Researcher: The target is antibiotic biosynthesis monooxygenase from Pseudorhodobacter.

Target sequence: MVLTILAQIQAVPGKEDALIAEMHKLIAATRQEAGCLQYDMHRDNDKPGFFMFYENWETRDLWLDHMKAPHLAAYNAATKGWIESLTLNEMTRVG

Starting binder: GGLFDLSEENRIIAEVIILAAIIYIEALREGEDLEEPYVRSARRWLENAKNKGLYPALRPIIQEALDKGMDAEETTAYAMEKLEEMA

Predicted starting complex, target first:
């Protein structure tokens, strides 16, 4: 069953552009993962430090592989201290 | 350049290949469970990624660095240096 992920990220003030640069690297590698159907980053139009990943995965197991991916680990290391808060929701499309 | 051009995209993918390969090769050498989630994720990524021959070129360089006792950071820097010499 397809899994939808919504990840909401608040950047530390002053780190927004650096974070976007690392997010682009993460996106390039993630889109080459098995089971990645969609992996899109969005920046809030009014709050430039607020971002949202909209993701769709073929299965939850393939998303769990992503959570263990070397490029995600590299992204987390490179962005350490740049993210003020993260909220992640696992969702099922109903419409 | 060299035998192949390193675009920005290819440099990004090369770094991911190196990270995934270190995890996979070290697991093979240590006799680790290849179904361990971190190893499985690295292996599946290498199998699925469109690497344009980069992994076959990088594998012996990575093995050499690991044979010399380099850690992951040292191996990555070494392999990227060698790849740039080929470009």

Modeller: All structures and binding changes here are computational predictions, not measurements.

Researcher: The first candidate is S41A/R44K, in the binder's second helix. S41 hydrogen-bonds to the backbone of target D65 and touches target K68, while R44 forms a salt bridge with D65.

Modeller: It underperforms the starting design, our reference, in silico, and has no reliable pose. Alanine lacks the hydroxyl and lysine offers fewer hydrogen bonds than arginine, so either could loosen the hold on D65.

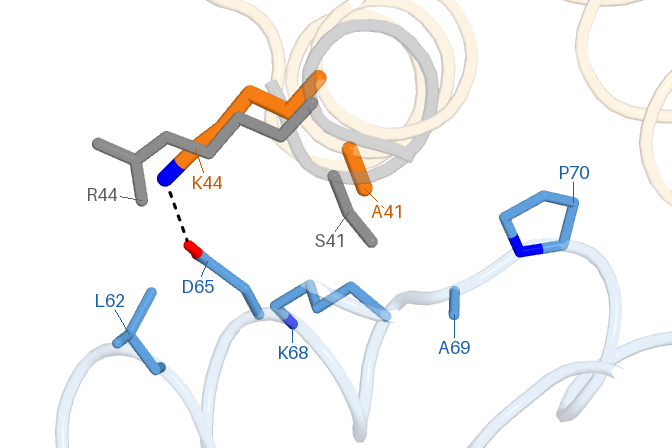
S41A/R44K near target D65 and K68, with old side chains gray, new ones orange and target residues blue. The close-ups each come from a single predicted structure, whose polar contacts are dashed; the text goes by what most predictions agree on, which may be fewer bonds.

Researcher: What about S41W/W45Q? Binder W45 hydrogen-bonds to the backbone of target A29 and nestles among A29, Q32, E33 and H71.

Modeller: Predicted binding is far weaker, with no dependable placement. Tryptophan may crowd the serine's spot, while glutamine gives up a broad aromatic surface.

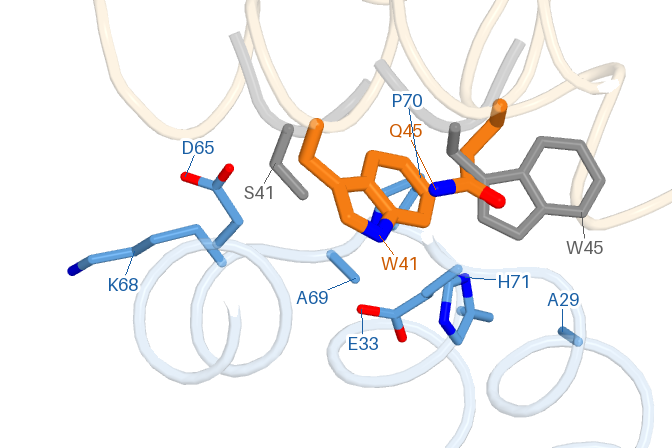
S41W/W45Q overlaid on the reference pose, near target A29, D65 and H71.

Researcher: And R40Q/A42I? Binder R40 also pairs with target D65, and A42 grazes target P70.

Modeller: This is predicted to destabilize the complex greatly, leaving the pose uncertain. Lost charge or added bulk could be responsible.

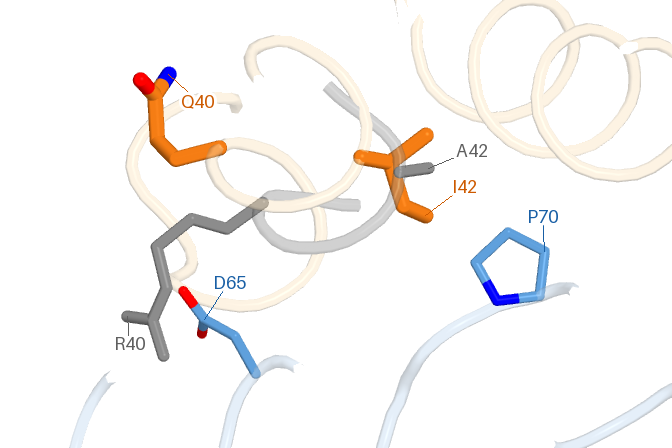
R40Q/A42I overlaid on the reference pose, near target D65 and P70.

Researcher: Next is I23Q/A42G/N48D. Like A42, first-helix I23 meets target P70. Loop residue N48 touches target A34 and hydrogen-bonds to the backbone of Q32.

Modeller: It underperforms by a wide margin in silico, without a trustworthy pose. Glutamine is less hydrophobic, glycine can loosen a helix, and aspartate cannot donate the amide's hydrogen bond.

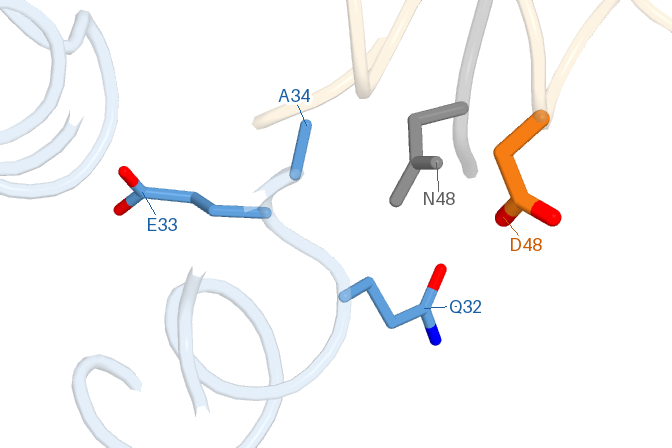
N48D overlaid on the reference pose, near target Q32, E33 and A34.

Researcher: P37K/R40F replaces a proline resting against target K68 and an arginine paired with target D65.

Modeller: Much weaker binding is predicted, and the placement is unresolved. Phenylalanine cannot form the salt bridge, and the new lysine may repel K68.

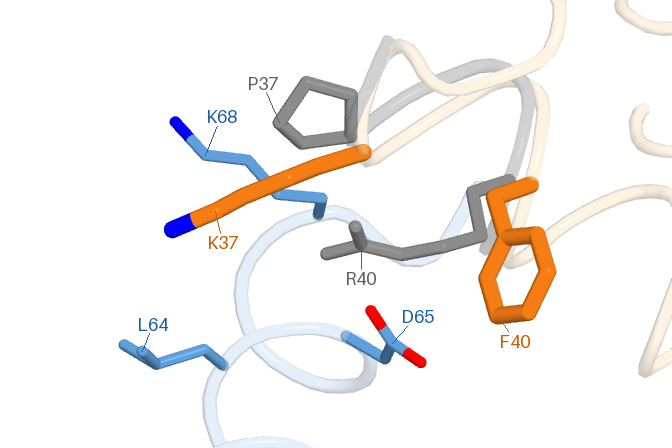
P37K/R40F overlaid on the reference pose, near target D65 and K68.

Researcher: W45Y/L54M changes the tryptophan beside target A29 and H71, plus a third-helix leucine with no persistent target contact.

Modeller: It outperforms the reference in silico and replaces it. Y45 keeps the tryptophan's neighbours and hydrogen bond, while M54 makes no lasting contact. Binder I13 now meets target Q32, Y38 meets P70, and R44 lies closer against D65. Binder A49 and K50 let go of Q32, and S41 of K68. The smaller ring may let the helices settle better, though neither mutation is isolated.

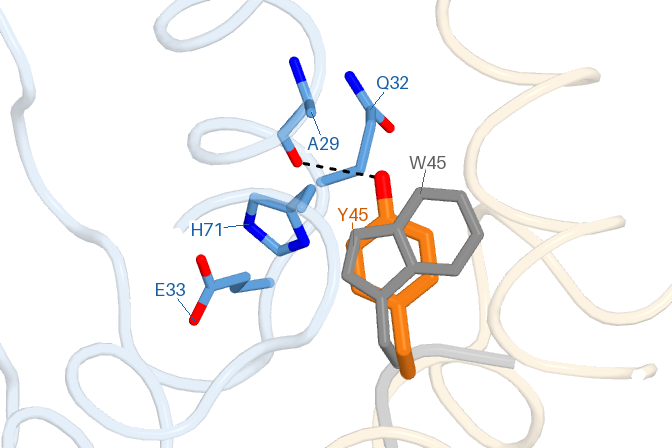
W45Y among target A29, Q32, E33 and H71.

Researcher: What does Y45H do to that tyrosine's site by target A29?

Modeller: The complex is predicted to be strongly destabilized, with no reliable pose. Histidine is probably too short and polar to both fill the site and reach the A29 backbone.

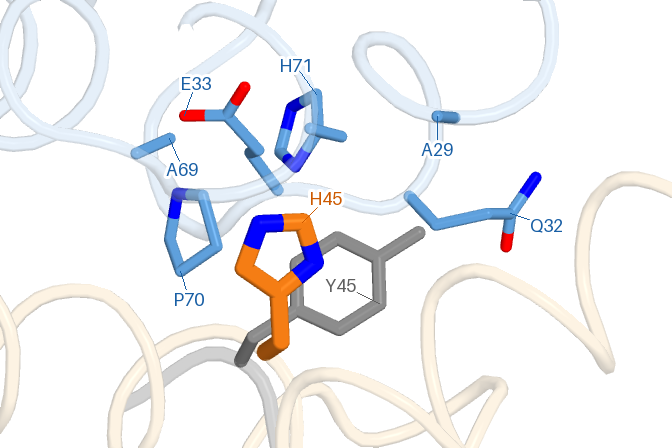
Y45H overlaid on the reference pose, near target A29 and H71.

Researcher: And N48R, where the binder's asparagine now rests against target A34?

Modeller: It is predicted to bind far more weakly, and its position is uncertain. A long, charged side chain may fit poorly beside this target loop.

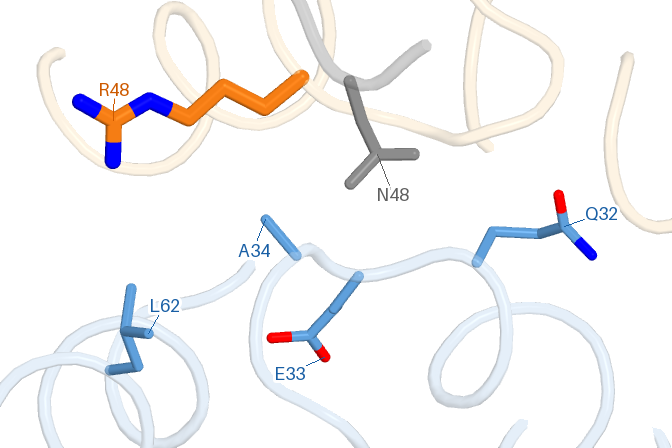
N48R near target Q32, E33 and A34.

Researcher: I13L/Y45L alters the isoleucine against target Q32 and the tyrosine bonded to target A29.

Modeller: In silico it underperforms heavily, with no convincing pose. Leucine at 45 has neither ring nor hydrogen-bond donor, although reshaping 13 could also contribute.

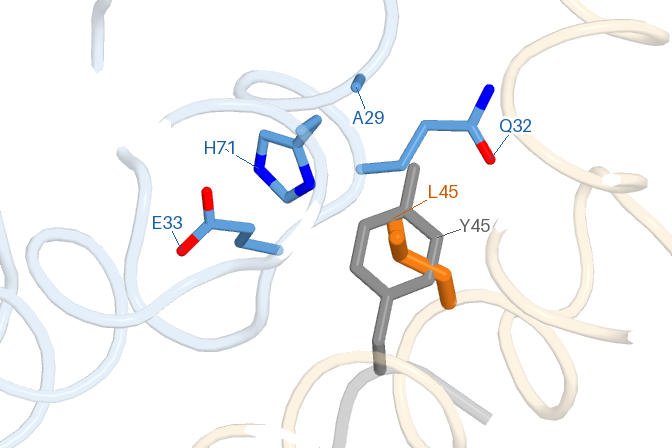
Y45L near target A29, Q32, E33 and H71.

Researcher: How about I12A/A42V/N51Q? Binder I12 leans on target K25, while A42 and N51 only brush target P70 and Q32, respectively.

Modeller: Predicted binding falls sharply, and no placement is dependable. Alanine may leave a gap by K25, or valine may crowd P70. The effects cannot be separated.

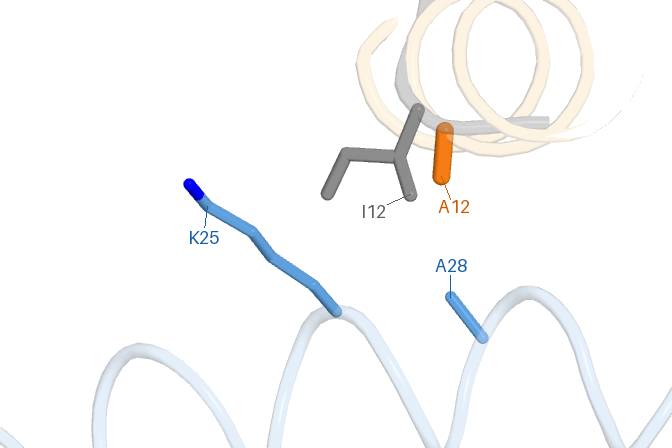
I12A near target K25 and A28.

Researcher: R44V replaces an arginine that lies along target D65 and pairs with its charge.

Modeller: Substantial destabilization of the complex is predicted. Valine hardly reaches D65, and binder S41 regaining target K68 does not compensate. The lost salt bridge is the likely cause.

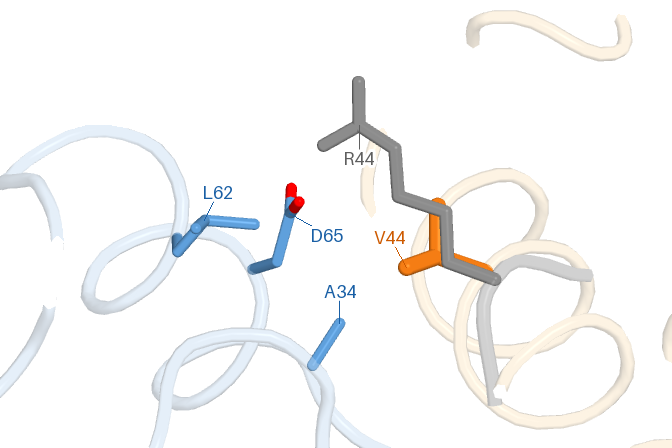
R44V near target A34, L62 and D65.

Researcher: Consider I13T/S41D/N48Y, whose original residues contact target Q32, the D65 backbone and A34, respectively.

Modeller: It greatly underperforms in silico, with an unresolved pose. Aspartate could repel D65, threonine reduces hydrophobic surface, and tyrosine may be too bulky for the loop.

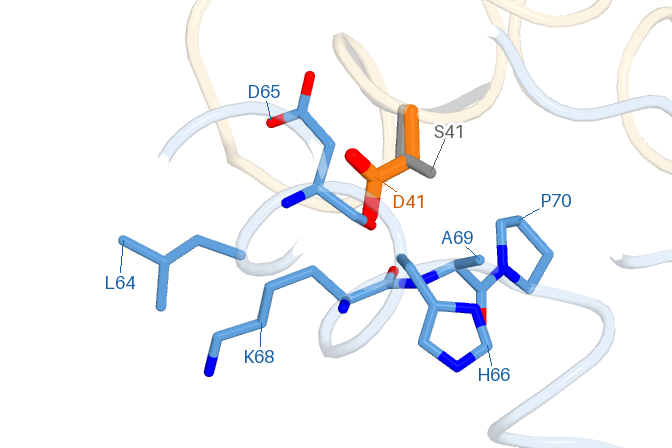
S41D overlaid on the reference pose, near target D65 and K68.

Researcher: I23L/Y45K changes the isoleucine on target P70 and the tyrosine between target A29 and H71.

Modeller: The prediction is much weaker binding, without a credible pose. Flexible, charged lysine seems a poor substitute for a ring, but I23L may share the blame.

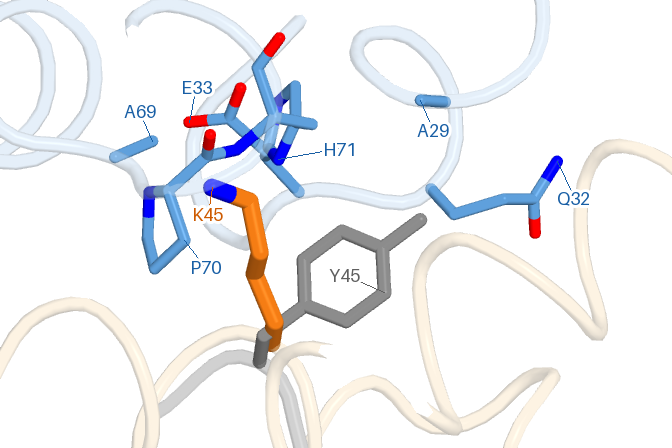
Y45K overlaid on the reference pose, near target A29 and H71.

Researcher: V16A shortens a first-helix residue touching target A29 and H71.

Modeller: It is predicted to bind more tightly and becomes the reference. A16 keeps H71 but loses A29. Binder I12 gains target A28, S41 regains K68, and Y38 shifts from P70 to K68. Less bulk probably lets the helix sit closer, and alanine also favors helices.

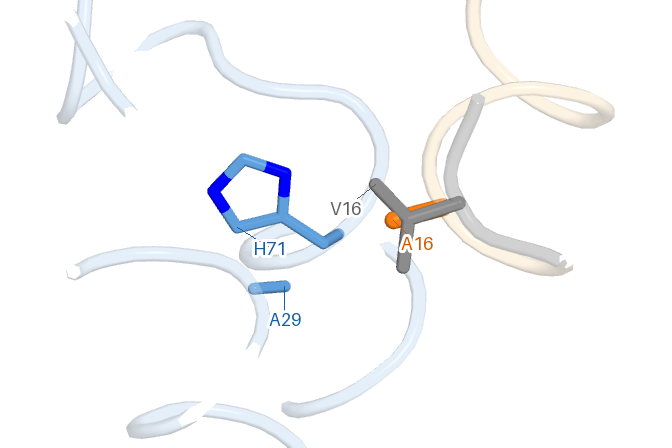
V16A beside target A29 and H71.

Researcher: And A49P, at a binder loop position now without regular target contact?

Modeller: Predicted binding is essentially unchanged, so the reference stays. Proline makes no lasting contact either, which may explain why it is tolerated. Binder I13 picks up target A28 without evident benefit.

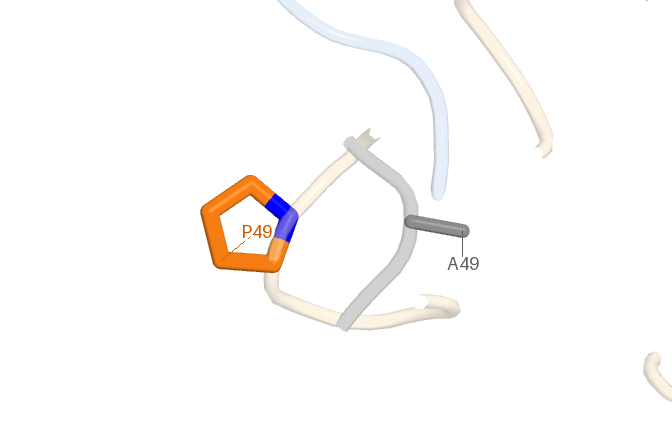
A49P with the earlier binder overlaid on the new pose and no target residue close enough to draw.

Researcher: Next is I23V/I25L/Y38E. Binder I23 touches target P70, I25 has no consistent target contact, and second-helix Y38 lies against target K68.

Modeller: This is predicted to stabilize the complex, making it the reference. V23 retains P70, and L25 stays out of the interface. E38 still touches K68 and adds a salt bridge, a plausible source of the gain, though the mutations come together.

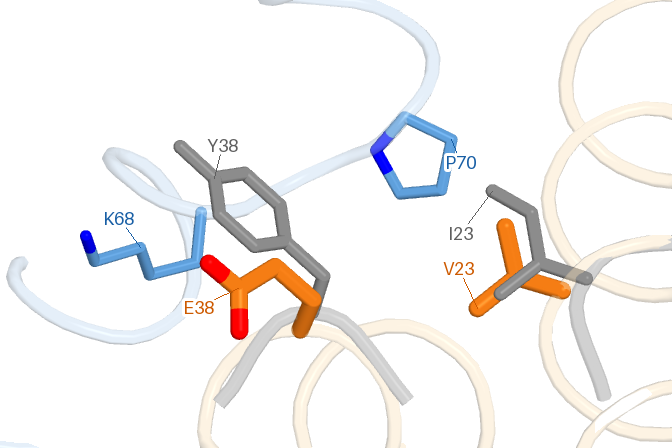
I23V and Y38E beside target P70 and K68.

Researcher: What about E9F/V23A/N48D? First-helix E9 skims target A28, V23 rests on target P70, and N48 touches target A34 and again bonds to the Q32 backbone.

Modeller: It underperforms markedly in silico, with no reliable pose. Phenylalanine adds bulk, alanine may fall short of P70, and aspartate brings negative charge near target E33. Any could matter.

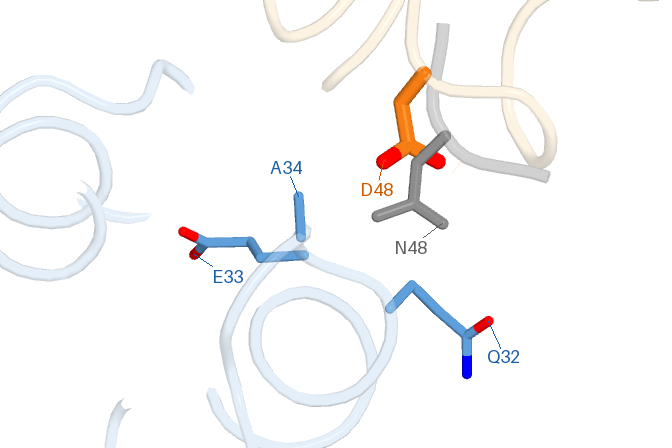
N48D near target Q32, E33 and A34.

Researcher: Which design is best overall?

Modeller: The one carrying V16A/I23V/I25L/Y38E/W45Y/L54M. It is predicted to bind far more tightly than the start, with a confidently modelled interface.

Final binder: GGLFDLSEENRIIAEAIILAAIVYLEALREGEDLEEPEVRSARRYLENAKNKGMYPALRPIIQEALDKGMDAEETTAYAMEKLEEMA

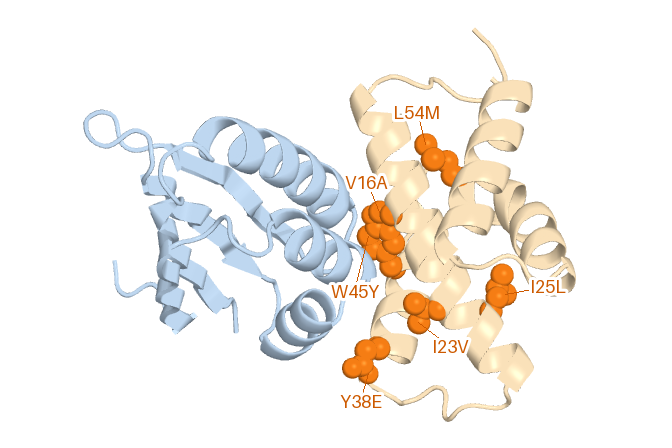
The final complex, with the target pale blue, the binder pale orange and side chains differing from the start as orange spheres.

Researcher: So what does this target want from a binder?

Modeller: The predictions favor a large aromatic hydrogen-bond donor at binder 45, set among target A29, Q32, E33 and H71. Tyrosine or tryptophan serves, while histidine does not. They also favor complementary charges: binder R40 and R44 facing target D65, with R44 also reaching D61, and binder E38 facing target K68.

Small residues appear to suit the close approaches, with binder A16 against target A29 and H71, S41 bonding to the D65 and A69 backbones, and A42 against P70. Hydrophobic side chains surround them: binder I12 on target K25 and A28, I13 on Q32, L19 and V23 on P70, and P37 on K68. In the binder's loop, N48 and K50 hydrogen-bond to the target backbone between R31 and E33.

The clearest things to avoid are losing the charge and reach of R44, putting histidine at 45, and placing arginine at 48. Bulk at 41 or 42 and acids at 41 or 48 also look unfavorable, though those appear only alongside other mutations.